# Editing an antibody against an Achromobacter response regulator

The target is a response regulator transcription factor from Achromobacter, possibly just one domain of it: MRILLVDDDIATAELIAECLTLEDGVTVDIASTGSDALRACLKFQPDTVLLDVELPDISGLELASQITALCPDARIVVLSGLASNHGMNNLPPDVDAYLVKPIDFEVLHEHILR

The starting binder is an antibody Fv with a heavy chain (HC) and a light chain (LC): VH: QVQLQQPGADLVRPGVSVKLSCKASGYTFTSYEINWVKQRPGQGLEWIGMIIPLIGFTRLSQKFKDKATLTVDKSSSTAYMQLSSPTSEDSAVYYCARDGDYDYAFDYWGQGTLVTVSA VL: DIVLTQSPASLTVSLGQRATISCRASKSVMLMGKNNLEWYQQKPGQPPKLLIYRASNLQSGIPARFSGSGSRTDFTLTINPVEADDVATYYCQQDSGDSVTFGGGTKLEIK

Predicted structure:
Amino acid sequence: MRILLVDDDIATAELIAECLTLEDGVTVDIASTGSDALRACLKFQPDTVLLDVELPDISGLELASQITALCPDARIVVLSGLASNHGMNNLPPDVDAYLVKPIDFEVLHEHILR
Amino acid sequence: QVQLQQPGADLVRPGVSVKLSCKASGYTFTSYEINWVKQRPGQGLEWIGMIIPLIGFTRLSQKFKDKATLTVDKSSSTAYMQLSSPTSEDSAVYYCARDGDYDYAFDYWGQGTLVTVSA
Amino acid sequence: DIVLTQSPASLTVSLGQRATISCRASKSVMLMGKNNLEWYQQKPGQPPKLLIYRASNLQSGIPARFSGSGSRTDFTLTINPVEADDVATYYCQQDSGDSVTFGGGTKLEIK
Repeated sequence: MRILLVDDDIATAELIAECLTLEDGVTVDIASTGSDALRACLKFQPDTVLLDVELPDISGLELASQITALCPDARIVVLSGLASNHGMNNLPPDVDAYLVKPIDFEVLHEHILR
Repeated sequence: QVQLQQPGADLVRPGVSVKLSCKASGYTFTSYEINWVKQRPGQGLEWIGMIIPLIGFTRLSQKFKDKATLTVDKSSSTAYMQLSSPTSEDSAVYYCARDGDYDYAFDYWGQGTLVTVSA
Repeated sequence: DIVLTQSPASLTVSLGQRATISCRASKSVMLMGKNNLEWYQQKPGQPPKLLIYRASNLQSGIPARFSGSGSRTDFTLTINPVEADDVATYYCQQDSGDSVTFGGGTKLEIK
């Protein structure tokens, strides 16, 4: 399973990536901007995208639709620091799950590995 | 064979916008970035920007954000770069290049279009 | 932007000798454990030609006498042995962030 983690907080992203790669057959690539995420999707066609809403260049929710166009089979899981109106109740059609930070790794595994 | 075809030259009057073309063949056009690079005579290479043809996403260098506009026509597998308000400083060779399968390297280049802005 | 500084600006070597070209980045070009640093050859009247990608990987069709090395901020292109066909300008390039940048170029000449 190939996972693209999109988060501008590199230290946090590396910790999440280390935890995920403990599973056999899981590889994780990290993109720190929306631009880098789109380029990575184009080239590597990840199975799952973990997408931080708060990116420096593009809203993660706007980015989700562009990722779906590049990688129509990818599962998209949005990560957010706030339980807001664009949370669970208003999940865009391109987003498969919405998780509120701080992320419980068992919950994260359930959404990725199922 | 992968090819990026560009016209060899374009003579341009000052202030009259010009649209440069880059026609791709031999690969799936929508699966690869197209990048544009400027080179003045006797000078080095300057990156202008990139476009992802499938979705129209563009990224431009700060220097060119108000000078260049990147577009594509997916049905003809052609990338375009429009130069607005050309001056003599825009006289250069303009290359299109494909970002390849592996990493962020430009593996195929067009032959370049020599743009000459008349005085 | 990441500034790439090439040295020397020009280099003259004898046929059969070793040529070494340096590229130094103002910030690390490493992204996800990979050095996104490329080397191109350009002859007069021609587009650039990819030689080396990701600092050290030889592009298909390029002779094995070209090699690249280095990491993070310091990179080297080596041509050994130099042949007459190698007379050209050489550029390094990075794409590890917000924009693509090129080095200033190194002209290689034969004595």

Numbering runs sequentially along each chain, and residues without an HC or LC label belong to the target. Every structure and binding outcome here is a computer prediction, not a laboratory measurement.

The site is mostly helical. At its center, Arg39 forms salt bridges with HC Glu33, HC Asp99 and LC Asp95. Nearby Lys43 pairs with HC Asp99 and makes backbone hydrogen bonds with HC Gly100 and HC Asp103. Hydrophobic residues of CDR-H2 cover Leu38, Leu42 and Leu70, while LC Met32 reaches Asp29 and Ile30 on a neighboring strand.

Each round is compared with the current lead, the best design so far.

## Round 1: HC G100N and Y104L

What happens when CDR-H3 takes G100N and Y104L together? The variant is predicted to bind far more weakly. In the lead, HC Gly100 makes a backbone hydrogen bond with Lys43, and HC Tyr104 lies against Arg39 and Lys43. The variant cannot be placed reliably. Losing glycine's flexibility or tyrosine's broad ring could be responsible.

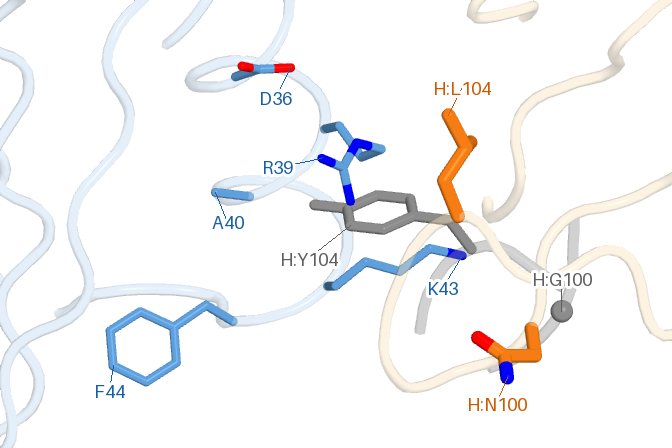
HC G100N and Y104L near Arg39 and Lys43, with old side chains in gray, new ones in orange and target residues in blue. Throughout, dashed lines are the polar contacts of just the one model drawn; the description keeps to bonds found in a majority of the models.

## Round 2: HC S31P

How does S31P fare in CDR-H1? It is predicted to be severely damaging. HC Ser31 only grazes Leu42, yet with proline no dependable binding arrangement emerges. Proline restricts the backbone and might distort the loop, but that faint contact does not explain the loss.

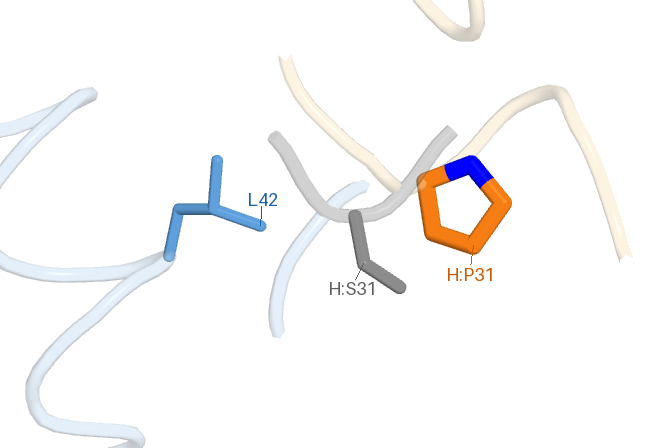
HC S31P beside Leu42.

## Round 3: HC D103Q and Y104D

What about D103Q and Y104D, side by side in CDR-H3? The pair underperforms in silico. HC Asp103 holds Lys43 through a backbone hydrogen bond, and HC Tyr104 rests on Arg39 and Lys43; the variant's placement is uncertain. An acid seems a natural partner for these basic residues, but aspartate may be too small to replace the ring's packing. Neither edit is tested alone.

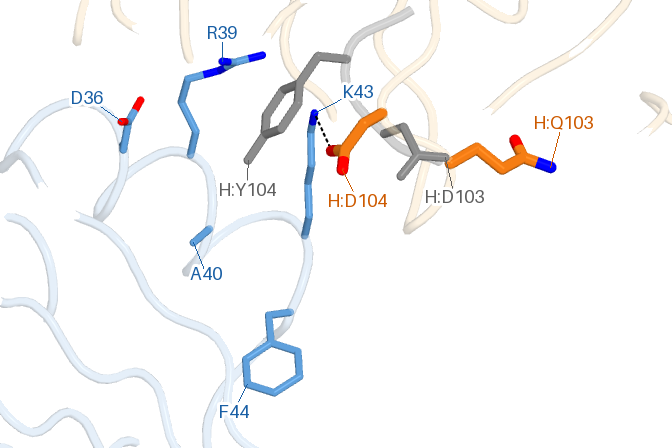
HC D103Q and Y104D near Arg39, Lys43 and Phe44.

## Round 4: HC E33D

What does E33D, one methylene shorter, do in CDR-H1? It is far inferior by the score. HC Glu33 forms a salt bridge with Arg39, whereas the aspartate variant yields no trustworthy complex. The charge is unchanged, which suggests that the side chain's reach matters.

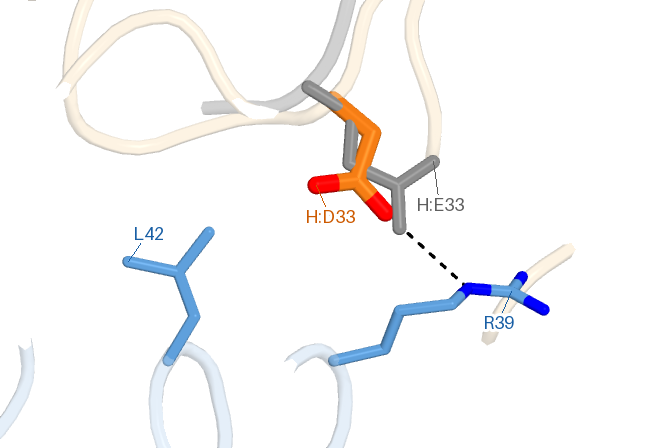
HC E33D near Arg39 and Leu42.

## Round 5: HC I55M

How does CDR-H2 respond to I55M? Predicted binding is much weaker. HC Ile55 nestles against Leu38 and Leu70, and with methionine the model cannot settle on a placement. Both side chains are hydrophobic, so the patch may prefer a compact, branched shape to a long, flexible one.

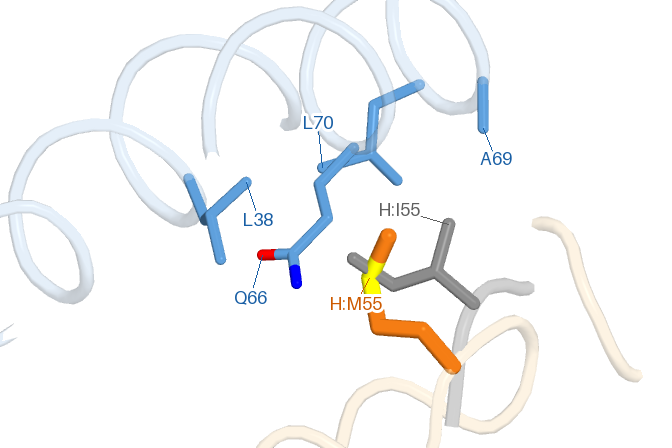
HC I55M near Leu38, Gln66, Ala69 and Leu70.

## Round 6: HC S31I

What does S31I bring to CDR-H1? It underperforms badly in silico. Isoleucine might be expected to build on serine's light touch with Leu42, but no reliable complex forms in the model. Like proline, it limits backbone freedom, a possible link that the contacts cannot confirm.

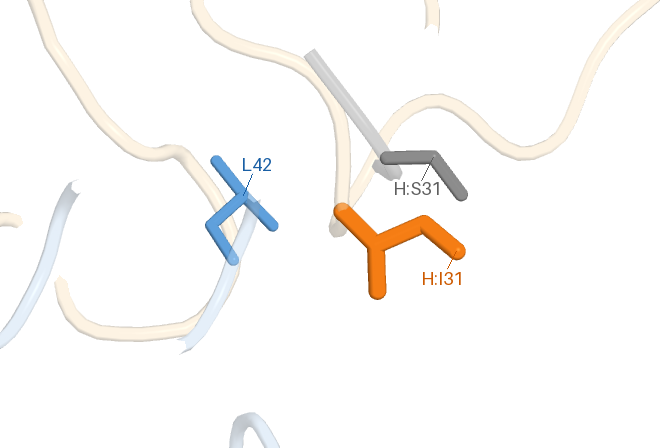
HC S31I beside Leu42.

## Round 7: HC D99E and Y104R

What follows from D99E with Y104R in CDR-H3? The combination is predicted to bind more weakly. In the lead, HC Asp99 pairs with both Arg39 and Lys43, and HC Tyr104 covers them. The variant has no clear placement. Glutamate may shift the acid out of position, or arginine may be repelled by this already positive surface.

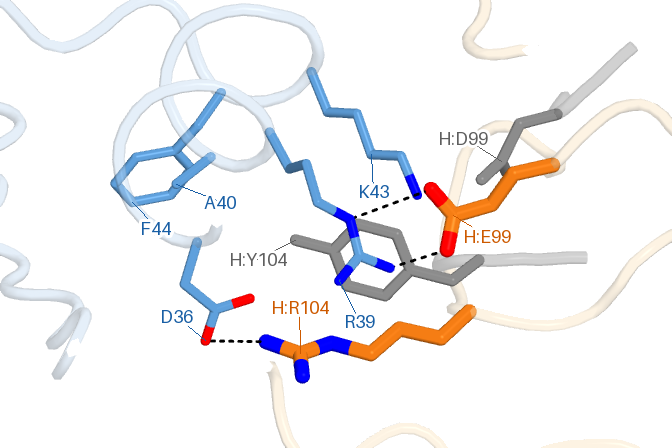
HC D99E and Y104R near Asp36, Arg39 and Lys43.

## Round 8: HC Y32I and L54W

How do Y32I in CDR-H1 and L54W in CDR-H2 fare together? They are predicted to be highly damaging. HC Tyr32 only brushes Leu42, while HC Leu54 sits against Leu70. The new geometry is too uncertain to read. Tryptophan may be too bulky here, though the isoleucine could equally be responsible.

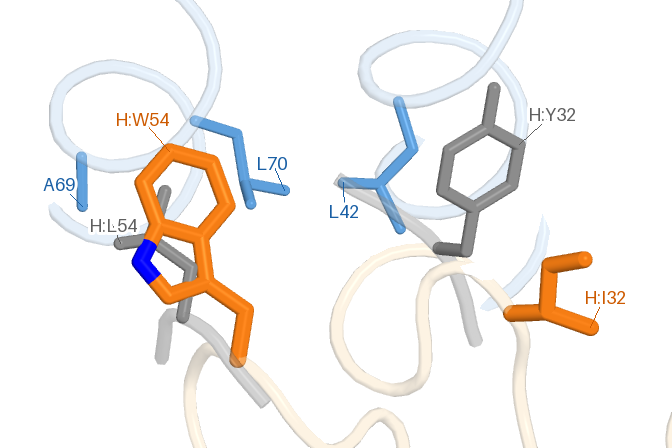
HC Y32I and L54W near Leu42, Ala69 and Leu70.

## Round 9: HC Y32E and D99K

What comes of Y32E in CDR-H1 with D99K in CDR-H3? The design is far inferior by the score. It gives up tyrosine's marginal contact with Leu42 and the acid that pairs with Arg39 and Lys43, and it cannot be placed with confidence. Lysine facing two positive charges is the likelier cause, although the edits are not separated.

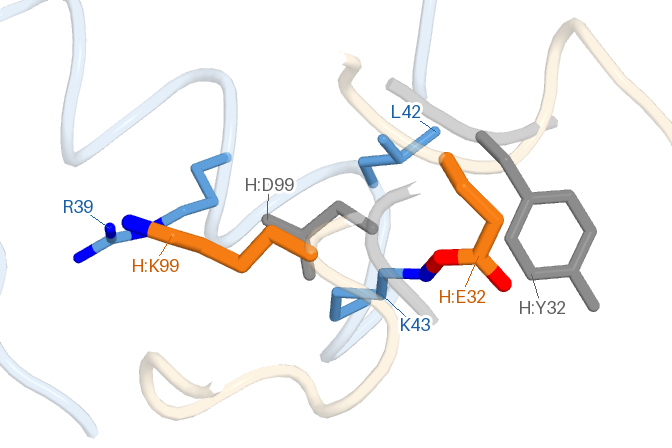
HC Y32E and D99K near Arg39, Leu42 and Lys43.

## Round 10: HC E33N

What is the effect of E33N in CDR-H1? The variant is predicted to bind much more weakly. Neutral asparagine cannot reproduce glutamate's salt bridge with Arg39, and the complex is again poorly defined. Together with E33D, this suggests that the position needs glutamate's length, and probably its charge too.

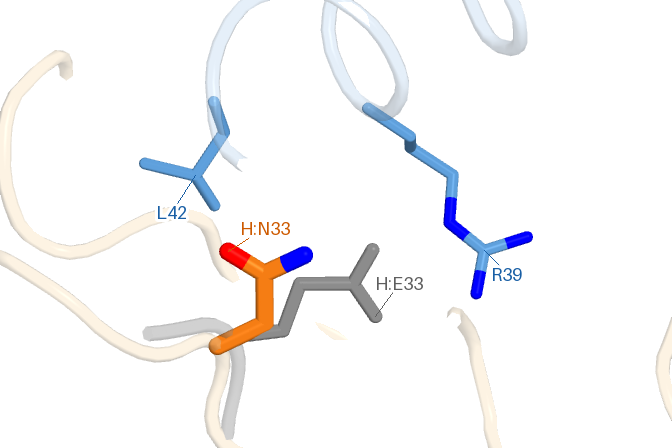
HC E33N near Arg39 and Leu42, with the variant laid onto the earlier design's pose.

## Round 11: HC Y32N

Where does Y32N in CDR-H1 take the design? It outperforms the starting antibody in silico and becomes the current lead. Asparagine, like tyrosine, only skims Leu42. Elsewhere, LC Met32 gains packing against Ala40, and HC Asp99 loses its salt bridge with Arg39. The smaller residue may let the antibody sit a little differently, but the local contact does not explain the gain.

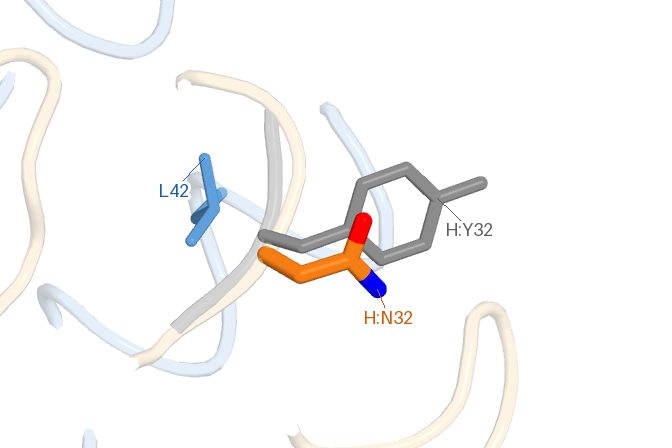
HC Y32N beside Leu42.

## Round 12: HC D99I

With Y32N in place, what does D99I do in CDR-H3? It is predicted to bind more weakly. HC Asp99 still forms a salt bridge with Lys43 in the lead, whereas isoleucine merely brushes Arg39 and Lys43. HC Arg59 picks up a salt bridge with Asp36, apparently too little to compensate. The basic pair seems to favor an acidic partner here.

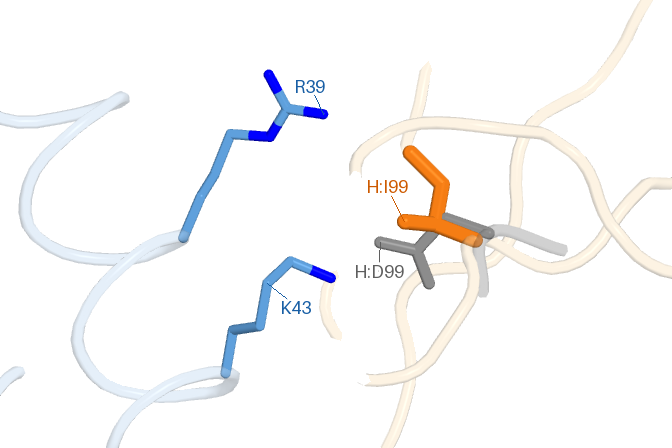
HC D99I near Arg39 and Lys43.

## Round 13: HC S31R and D103Y

How do S31R in CDR-H1 and D103Y in CDR-H3 perform? The pair is predicted to bind more tightly, and both edits join Y32N in the current lead. HC Arg31 stays at the fringe of Leu42, as serine does. HC Tyr103 keeps the backbone hydrogen bond with Lys43, a bond that needs no acidic side chain. HC Asp99 also regains its salt bridge with Arg39, which may contribute, but neither edit can be credited alone.

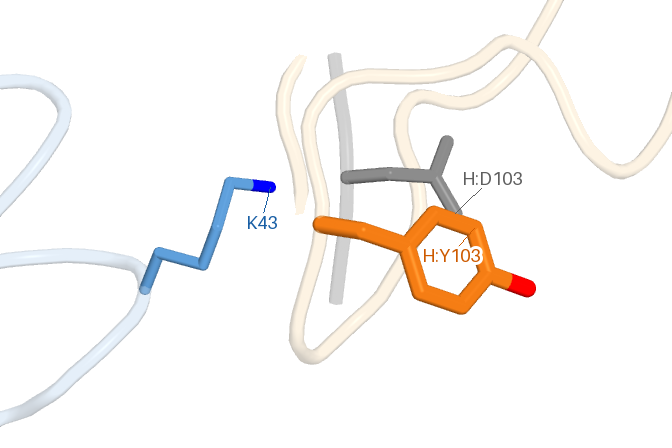
HC D103Y beside Lys43.

## Round 14: HC D101T

What does D101T change in CDR-H3? It is predicted to be tolerated, with about the same result, so the lead stands. Aspartate and threonine both make only glancing contact with Lys43. This acid forms no salt bridge with the target, which may be why its charge is dispensable.

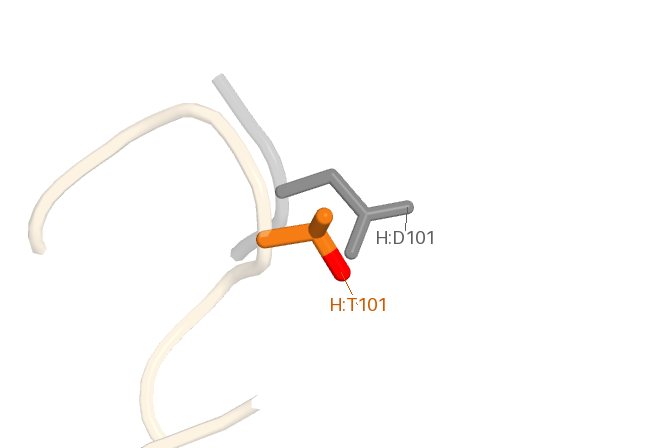
HC D101T, with no target residue close enough to be drawn.

## Round 15: HC N32K

How does N32K in CDR-H1 compare? It is inferior by the score. Lysine, like asparagine, hardly reaches Leu42, and the neighboring HC Arg31 gains a hydrogen bond to the backbone of Leu70. Those contacts do not account for the decline. Extra positive charge near a basic site is one possible cause.

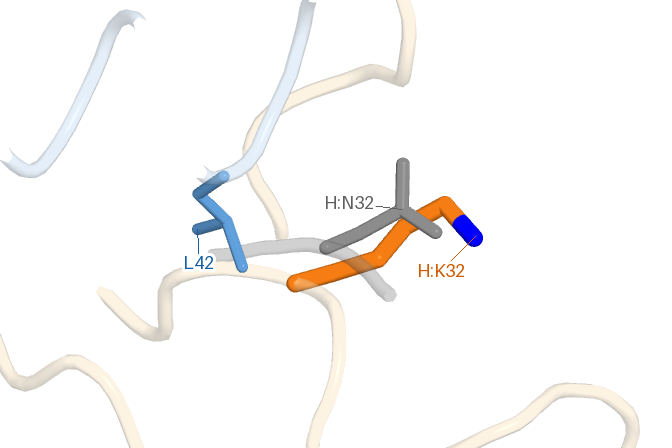
HC N32K beside Leu42.

## Round 16: LC M32K

What happens with M32K in the light chain's CDR-L1? It underperforms in silico. LC Met32 lies against Asp29, Ala40 and Phe44. Lysine instead forms a salt bridge with Asp29, packs against Ile30 and hydrogen-bonds to its backbone. Polar bonds must compete with water, and these apparently do not repay the lost hydrophobic contact with Ala40 and Phe44.

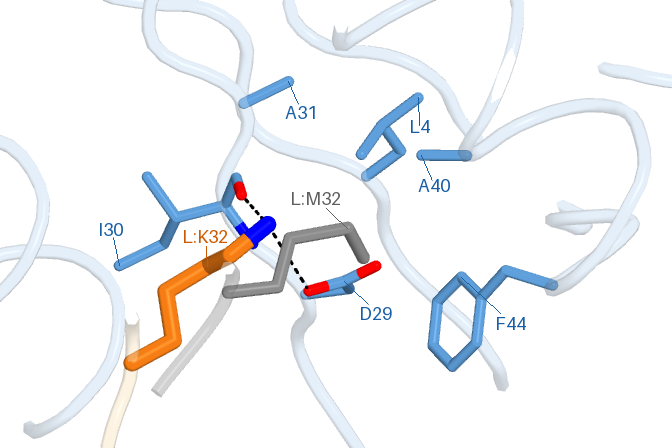
LC M32K near Asp29, Ile30, Ala40 and Phe44.

## Round 17: HC G100S and D101T

What results from G100S with D101T in CDR-H3? Predicted binding is essentially unchanged, and the lead is kept. HC Ser100 preserves glycine's backbone hydrogen bond with Lys43, while HC Thr101 remains as peripheral as the aspartate. Since D101T is also neutral alone, position 100 appears to have room for a small side chain.

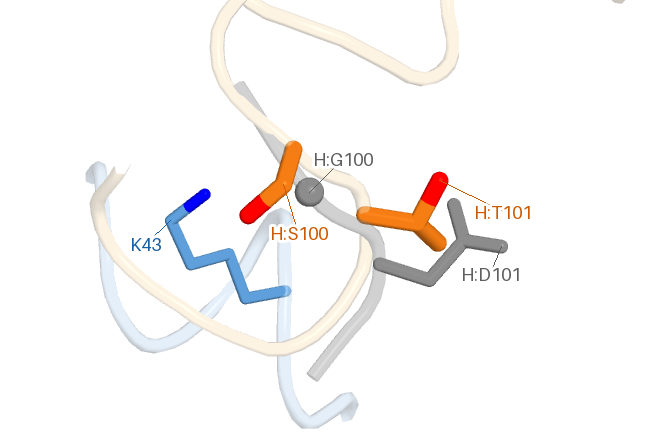
HC G100S and D101T near Lys43.

## The resulting design

The best design overall comes from round 13 and carries HC S31R, Y32N and D103Y: VH: QVQLQQPGADLVRPGVSVKLSCKASGYTFTRNEINWVKQRPGQGLEWIGMIIPLIGFTRLSQKFKDKATLTVDKSSSTAYMQLSSPTSEDSAVYYCARDGDYYYAFDYWGQGTLVTVSA VL: DIVLTQSPASLTVSLGQRATISCRASKSVMLMGKNNLEWYQQKPGQPPKLLIYRASNLQSGIPARFSGSGSRTDFTLTINPVEADDVATYYCQQDSGDSVTFGGGTKLEIK

It is predicted to bind far more tightly than the starting antibody, though its modelled interface is only moderately confident.

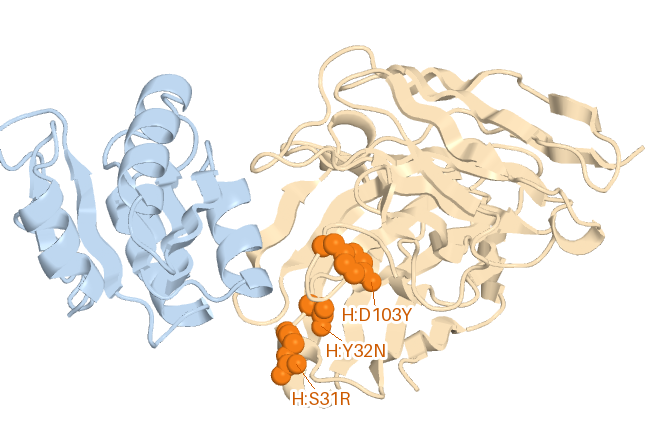
The whole final complex, with the target in pale blue, the binder in pale orange and side chains that differ from the start as orange spheres.

## What this target wants from a binder

The predictions favor acids around Arg39 and Lys43: glutamate at HC 33 and aspartate at HC 99, joined by the untested LC Asp95. HC Tyr104 covers both basic residues and reaches Phe44. Every variant replacing it loses ground, although each carries a second edit. HC 100 and 103 hold Lys43 through backbone hydrogen bonds, with glycine or serine suiting the first and tyrosine accommodated at the second.

The predictions also favor well-fitted hydrophobic side chains on either side. HC Ile52, Leu54, Ile55 and Phe57 cover the patch formed by Leu38, Leu42 and Leu70, with only positions 54 and 55 probed. LC Met32 covers Ala40 and Phe44. At the rim, asparagine is the favored residue at HC 32, arginine works at HC 31 alongside D103Y, and HC 101 accepts threonine.

The predictions argue against shortening HC Glu33, removing the acid at HC 99, and putting methionine at HC 55, proline or isoleucine at HC 31, or lysine at position 32 of either chain.